# Antibody substitutions against a winged helix-turn-helix regulator

The target was a winged helix-turn-helix transcriptional regulator from Haloarculaceae.

Target sequence: MSVKQSSISSEWSYENIISLFRKSDEPVLTAPEVADVFGVSTQAANYRLKNLIDRGELKRKQVGGAAVVYWIPRT

Starting antibody Fv, with heavy (HC) and light (LC) chains each numbered sequentially: VH: QVQLVQSGSEVKKPGASVTVSCKASGYTFTDDDMHWVRQAPGQGLEWIGWIRPSRGITNYGQKFEDRVSMTRETSISTAYMELRSLRSDDTAVYYCLTDHYEDGYSVFYWGQGTLVTVSS VL: DIQMTQSPSTLSASVGDRVTITCRASQTISDYLAWYQQKPGKAPNILIYKASTLFNGVPARFSGGGSGTEFTLTISGLQPDDFATYYCQQDVDDPLTFGQGTKVEIK

Computed backbone of the complex, before any changes:
């Protein structure tokens, strides 16, 4: 498998998605922003973000038509 | 009301290239990923890759990675797929699909298809 | 890659029949499963998304079921317009993958 320009350390995993949220300078992220970091489609990102919501590891809020933001909940 | 209109059919010789265009309307072009899929005569559906029109980011299927280029022109809401070094087994109908949200899920709307015939 | 396997590949039926097509995913896709109908010379048209939600304008004789790895498309009271090829599709991971198709033919 070719991993040319995409061979950065970030593997497409739930752990790395959460790590992105913890390391981000932004208080919230959108699905397209997550997708951009990992080089995946928006629907692939949406699926995993929903699973993280279901696990209680993220929260979400709809802030416009299709616009949704995600963040790590305060404990 | 989402509509994808593709360019007309093409006849090509082996070794040539083809570019298929896909003009979008009825939604904000830069909001949705655009996928490309093909279907050889009498065969199933094969994914080629996607482009994110807002930033021009692409992801190509491994089979096509070194022969395909996807681009877009946002000012006219049009995506393009170029397939190079054509072979006879590239004869297929090529479809664009927009990844559009409905009820919190992705729903794909399809262009009408573009027949590309590769023959000696 | 997530493999999608449909059965049967071909199905012969008569108008008025109840037909069922199955789709199996190689790993869980929750309910992120769509069904499409394709007629010769035409692009596929969405019938069902979210495994069981009918897309607007799709006749009520179409229904979807299942979750996880096993899914069904059922046509209750087959009509002449329903003789076509049907595909399932997952959208949980890249690449987008489709079942190989089920052709529904006149008996």
């Amino acid at each position: 498998m070719s991993v040319k320009q995409s061979s950065i350390s970030s593997e497409w995993s739930y752990e790395n998605i959460i790590s992105l949220f913890r390391k981000s300078d932004e208080p919230v992220l959108t699905a397209p922003e997550v997708a951009d970091v990992f080089g995946v489609s928006t629907q692939a990102a949406n699926y995993r973000l929903k699973n993280l919501i279901d696990r209680g590891e993220l929260k979400r809020k709809q802030v416009g038509g299709a616009a949704v933001v995600y963040w790590i909940p305060r404990t | 009301q989402v509509q994808l209109v593709q360019s007309g059919s093409e006849v090509k010789k082996p070794g040539a290239s083809v570019t298929v265009s896909c003009k979008a309307s009825g939604y904000t072009f830069t909001d949705d990923d655009m996928h490309w899929v093909r279907q050889a005569p009498g065969q199933g559906l094969e994914w080629i890759g996607w482009i994110r029109p807002s930033r021009g980011i692409t992801n190509y299927g491994q089979k096509f990675e070194d022969r395909v280029s996807m681009t877009r022109e946002t000012s006219i809401s049009t995506a393009y797929m170029e397939l190079r070094s054509l072979r006879s087994d590239d004869t297929a109908v090529y479809y664009c699909l927009t990844d559009h949200y409905e009820d919190g899920y992705s729903v794909f709307y399809w262009g009408q298809g573009t027949l590309v015939t590769v023959s000696s | 890659d997530i493999q999608m396997t449909q059965s049967p590949s071909t199905l012969s039926a008569s108008v008025g029949d109840r037909v069922t097509i199955t789709c199996r995913a190689s790993q869980t896709i929750s309910d992120y499963l769509a069904w499409y109908q394709q007629k010769p010379g035409k692009a596929p048209n969405i019938l069902i998304y979210k495994a069981s939600t009918l897309f607007n304008g799709v006749p009520a004789r179409f229904s979807g079921g299942g979750s996880g790895t096993e899914f069904t498309l059922t046509i209750s009271g087959l009509q002449p317009d329903d003789f076509a090829t049907y595909y399932c599709q997952q959208d949980v991971d890249d690449p987008l993958t489709f079942g190989q198709g089920t052709k529904v033919e006149i008996k």

All structures and binding effects here were predicted by computer, and none was measured.

## HC R52N and LC L96F

We begin in CDR-H2, where HC R52 formed a salt bridge with target D36 and hydrogen bonds to target T42 and the V40 backbone. It became asparagine, while LC L96, grazing target Q43, became phenylalanine.

This variant was predicted to bind far worse than the starting design, which remained our baseline. No reliable pose emerged. Asparagine probably lacked arginine's reach and charge, though the phenylalanine may also have hurt.

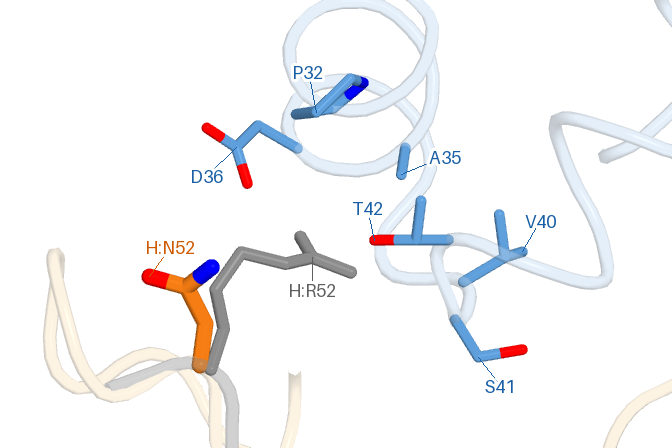
HC R52N laid onto the baseline pose, with the old side chain gray, the new one orange, and target residues including D36, V40 and T42 blue. Throughout, dashed lines are the polar contacts of just the one model drawn; the text counts only contacts that most of the models share.

## HC Y101D and LC D93F

HC Y101, in CDR-H3, packed against target N46 and hydrogen-bonded to it. LC D93, in CDR-L3, made a salt bridge with target R48 and a hydrogen bond to W12.

With aspartate and phenylalanine in their respective places, predicted binding was far worse, and the baseline stood. The complex could not be placed confidently. Phenylalanine cannot supply a salt bridge, a plausible cost, but either substitution could have been responsible.

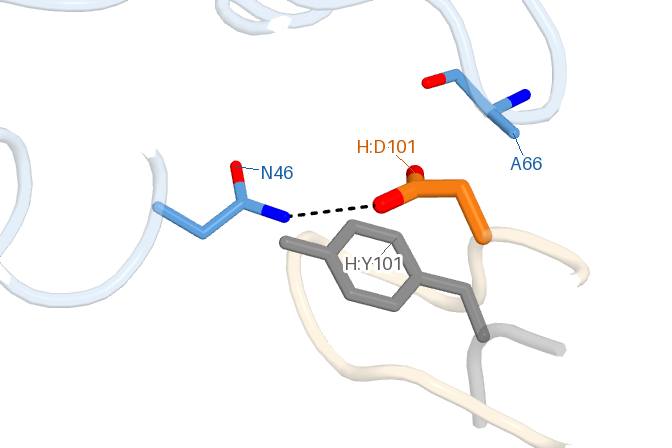
HC Y101D with target N46 and A66.

## HC R52F and LC T28L

Here phenylalanine replaced the arginine linking HC position 52 to target D36, V40 and T42. Leucine replaced LC T28, which brushed target Y47 from CDR-L1.

The pair was predicted to bind far worse and was dropped. Again the pose was uncertain. Two failed replacements suggested that HC R52's charge and hydrogen bonding mattered, although neither was tested alone.

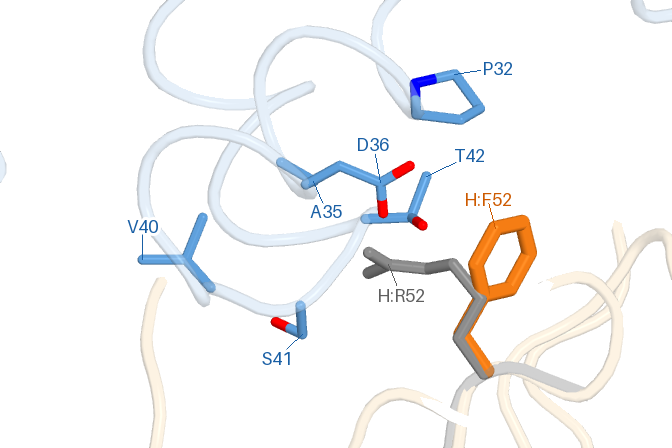
HC R52F laid onto the baseline pose, near target D36, V40 and T42.

## HC R55K and HC S106I

HC R55, also in CDR-H2, made its own salt bridge to target D36, while HC S106 lay at the edge of target Q43.

Lysine and isoleucine were predicted to bind far worse, leaving the baseline unchanged. With no dependable pose, we could only speculate: lysine kept the charge but perhaps missed arginine's geometry, or isoleucine disturbed CDR-H3.

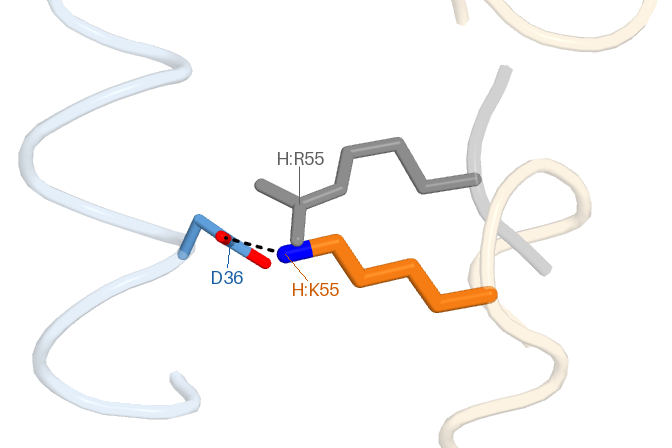
HC R55K with target D36.

## HC Y101F and LC T28Q

This variant removed the hydroxyl from HC Y101, the partner of target N46, and put glutamine at LC T28, on the fringe of target Y47.

Predicted binding was about the same, so we kept the baseline. The phenylalanine packed against target T42 and Q43 instead, and the glutamine still only skimmed Y47. The hydrogen bond to N46 therefore looked dispensable.

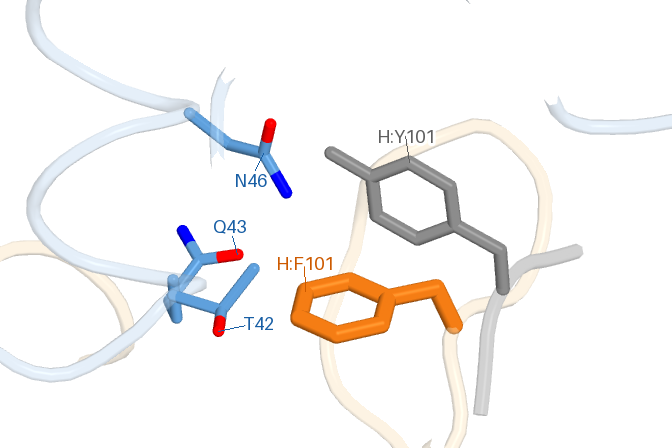
HC Y101F with target T42, Q43 and N46.

## LC S30D and LC D91L

Both original residues made only glancing contact: LC S30, in CDR-L1, with target Y47, and LC D91, in CDR-L3, with target Q43.

The variant was predicted to bind better and became the baseline. LC D30 packed against Y47 and hydrogen-bonded to it, as suits a carboxylate beside a tyrosine. LC L91 merely brushed Q43 and Y47, while HC N59 gained a hydrogen bond to the target G39 backbone. The Y47 contact was a likely contributor, but was not isolated.

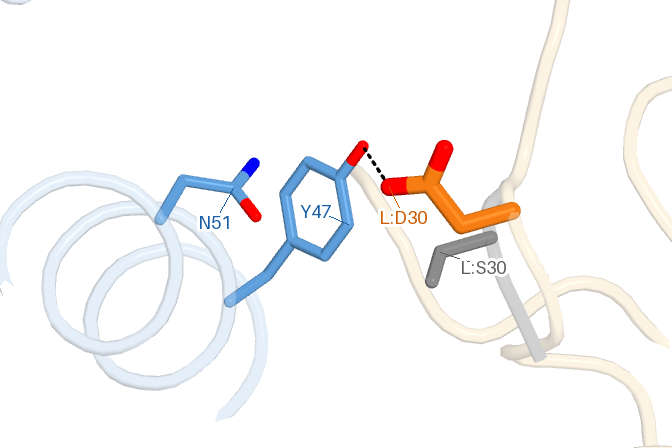
LC S30D with target Y47 and N51.

## HC N59L and LC D30F

Next, hydrophobic side chains replaced HC N59, the CDR-H2 partner of target G39, and LC D30, the partner of target Y47.

Binding was predicted to be worse, and neither was kept. Both hydrogen bonds vanished, leaving leucine grazing G39 and phenylalanine grazing Y47 and K50. LC D94 also stopped packing against target S41. Added hydrophobic surface apparently did not repay the lost polar contacts.

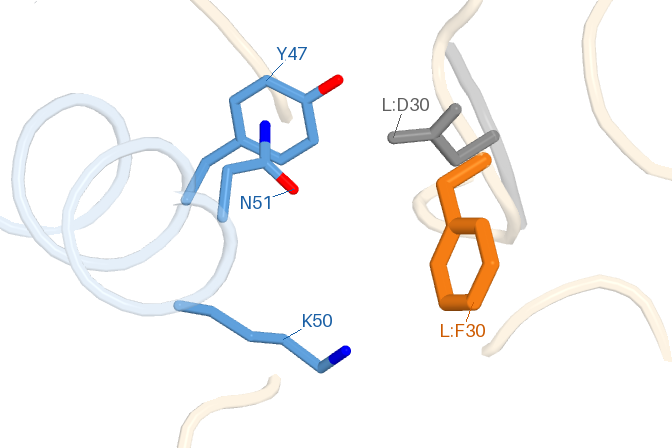
LC D30F with target Y47, K50 and N51.

## HC Y101R and HC F108Y

In the current baseline, HC Y101 simply packed against target N46, and HC F108, further along CDR-H3, lightly touched target Q43.

Together, arginine and tyrosine were predicted to bind better, giving us a new baseline. HC R101 still rested against N46, and HC Y108 remained marginal to Q43, so the contacts did not explain the gain.

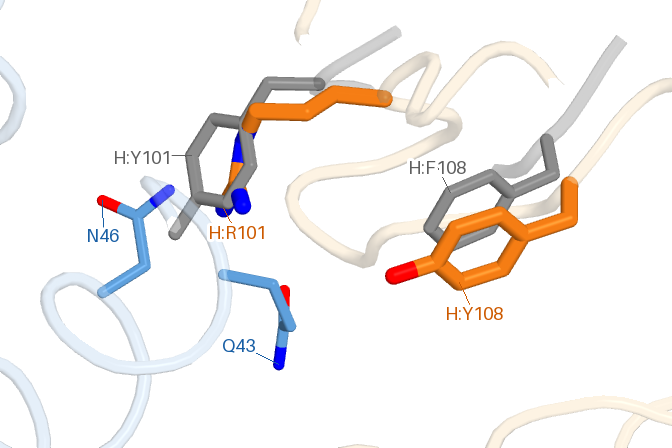
HC Y101R and HC F108Y with target Q43 and N46.

## HC H100G and LC L91G

Now two residues became glycine. HC H100, in CDR-H3, had no consistent target contact. LC L91 by this point packed against target Q43 and hydrogen-bonded to it through its backbone.

This variant was predicted to bind better, and both glycines entered the baseline. LC G91 kept the backbone bond, HC G104 gained one to Q43, and HC R101 traded packing on N46 for a hydrogen bond to Q43. Smaller, more flexible residues may have let the loops settle around that glutamine.

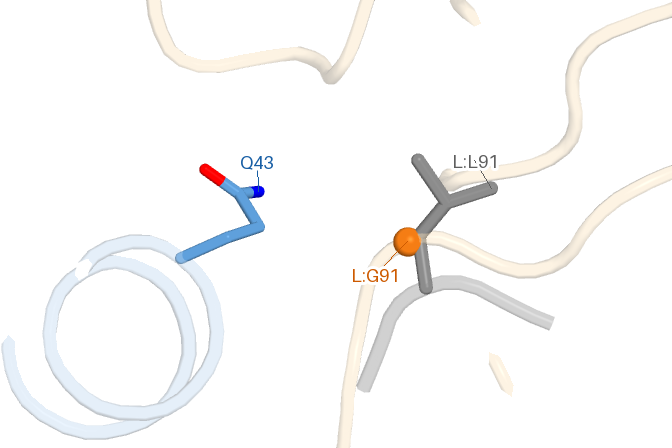
LC L91G with target Q43.

## LC T28V and LC D94E

LC T28 only brushed target Y47. LC D94, in CDR-L3, packed against target S41 and hydrogen-bonded to both its side chain and its backbone.

Valine and glutamate were predicted to bind far worse, so the baseline stayed. No trustworthy pose was found. Glutamate preserved the charge, but its extra carbon may have spoiled the fit to S41; an effect of the valine could not be excluded.

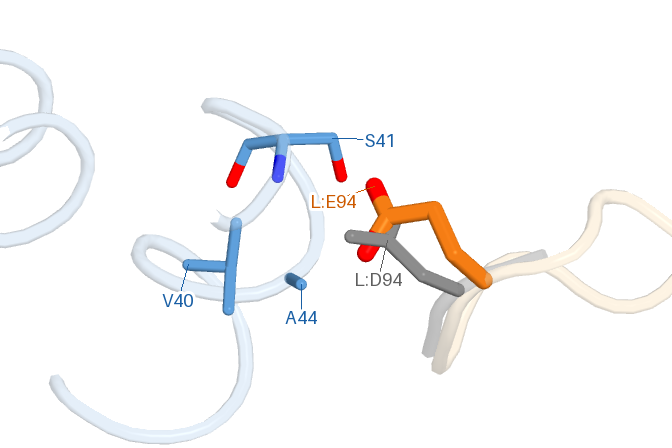
LC D94E laid onto the baseline pose, near target V40, S41 and A44.

## HC D32N and HC R101E

This pair neutralized HC D32, a CDR-H1 residue skimming target T42, and reversed the charge of HC R101, which hydrogen-bonded to target Q43.

It was predicted to bind worse and was set aside. HC N32 made no lasting contact, and HC E101 bonded to N46 instead. Q43 gained HC S106 and HC Y108 as partners but lost the backbones of HC G104 and LC G91, seemingly a poor exchange.

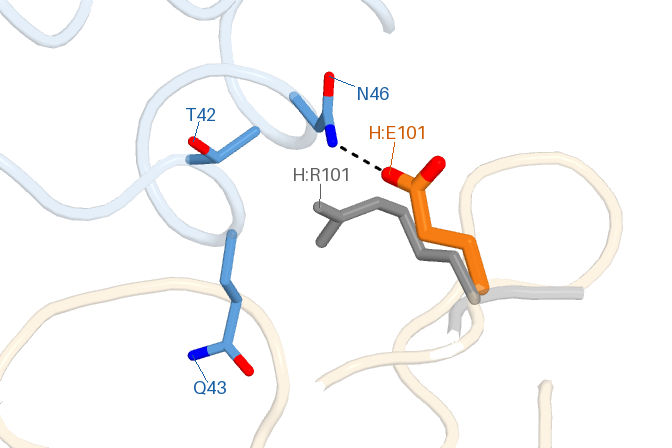
HC R101E with target T42, Q43 and N46.

## HC N59D and LC V92N

Aspartate replaced HC N59, bonded to the target G39 backbone, and asparagine replaced LC V92, which packed against target Y47 from CDR-L3.

The prediction was far worse binding, and the baseline held. LC N92 added a hydrogen bond to Y47, and HC Y108 engaged Q43. However, the G39 bond disappeared, as did those from HC R101 and HC G104 to Q43. Like leucine, aspartate lacks asparagine's side-chain hydrogen donor, which G39 probably required.

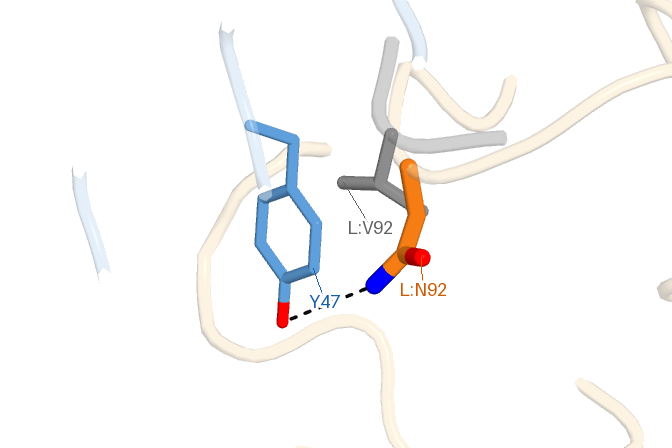
LC V92N with target Y47.

## HC D33S and HC Y105L

HC D33, in CDR-H1, hydrogen-bonded to the side chain and backbone of target T42. HC Y105, in CDR-H3, just reached target Q43.

Serine and leucine were predicted to bind worse and were not retained. Yet HC S33 kept the T42 bonds and added contacts with S41 and Q43, HC L105 packed against Q43 and Y47, and HC H35 and HC D99 bonded to Q43. The cost may have lain in bonds lost elsewhere: HC R52 to V40, HC N59 to G39, and HC R101 to Q43.

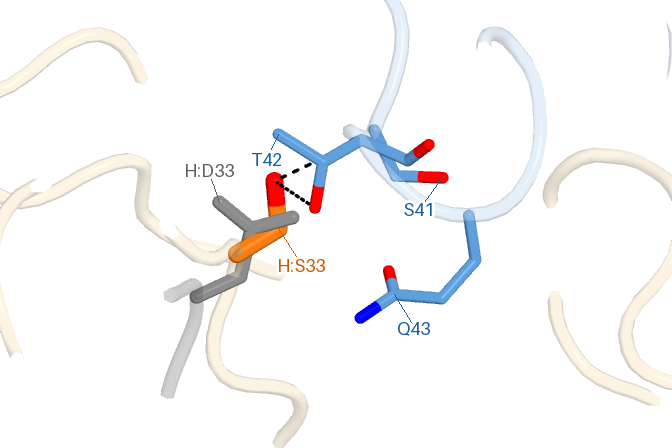
HC D33S with target S41, T42 and Q43.

## HC D33V and HC D99T

Here valine replaced HC D33, the partner of target T42, and threonine replaced HC D99, a CDR-H3 residue barely reaching target Q43.

This variant was predicted to bind far worse, and we kept the baseline. The pose shifted, with HC V33 against S41 and HC T99 against T42. HC D103 found a salt bridge to target R60, but bonds to G39 and Q43 were lost. Unlike aspartate or serine, valine's side chain could not hydrogen-bond to T42, which may have encouraged the slip.

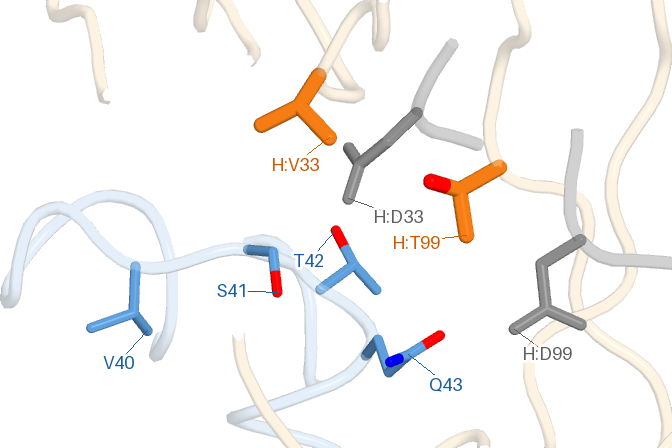
HC D33V and HC D99T with target V40, S41, T42 and Q43.

## LC I29L and LC D94V

LC I29, in CDR-L1, was peripheral to target Y47, while LC D94 held target S41 through hydrogen bonds and packing.

Leucine and valine were predicted to bind far worse, so neither was adopted. LC L29 remained peripheral, and LC V94 only grazed S41. The pose moved, gaining contacts with target P32, D36 and R60 while losing bonds to G39 and Q43. Taken with the glutamate variant, this suggested that S41 favored a short, polar partner.

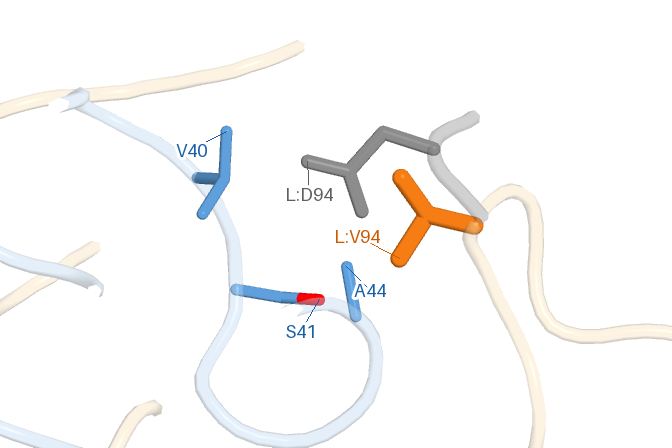
LC D94V with target V40, S41 and A44.

## The final design

The best design carried HC H100G, HC Y101R, HC F108Y, LC S30D and LC D91G, the last reached by way of leucine. It was predicted to bind far better than the start, with a confidently modelled interface.

Final sequence: VH: QVQLVQSGSEVKKPGASVTVSCKASGYTFTDDDMHWVRQAPGQGLEWIGWIRPSRGITNYGQKFEDRVSMTRETSISTAYMELRSLRSDDTAVYYCLTDGREDGYSVYYWGQGTLVTVSS VL: DIQMTQSPSTLSASVGDRVTITCRASQTIDDYLAWYQQKPGKAPNILIYKASTLFNGVPARFSGGGSGTEFTLTISGLQPDDFATYYCQQGVDDPLTFGQGTKVEIK

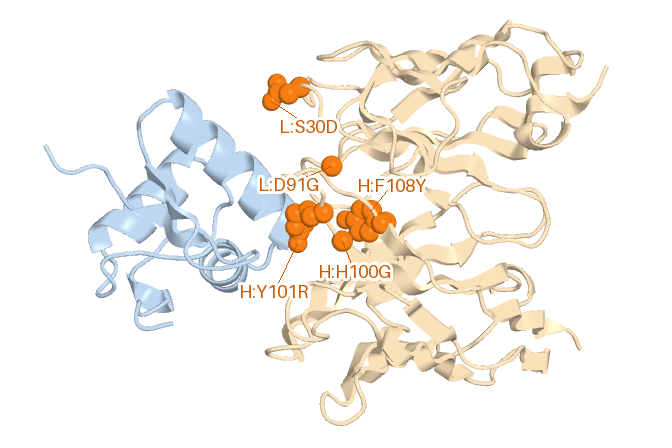
The final complex, with the target pale blue, the binder pale orange, and side chains that differ from the start as orange spheres.

## What the predictions favored

Because substitutions came in pairs, these preferences remained inferences. At the target helix carrying D36, the predictions favored arginines at HC 52 and HC 55, with HC I57 packing alongside. The following target loop was served by the broad ring of HC W50, a donor at HC N59 for G39, and a short carboxylate at LC D94 for S41.

Along the next target helix, T42 favored HC D33, while Q43 favored HC R101 and backbone bonds from HC G104 and LC G91. Target Y47 took packing from LC Y32 and LC V92, plus a hydrogen bond from LC D30. LC D93 supplied the acidic partner for target R48 and also bonded to W12.

The predictions argued against hydrophobic replacements for the polar partners of target G39, S41, T42, Y47 and R48, and against acids at HC 59 or HC 101. Even charge-preserving swaps at HC 55 and LC 94 looked risky, and extra contacts did not help when established hydrogen bonds were lost with them.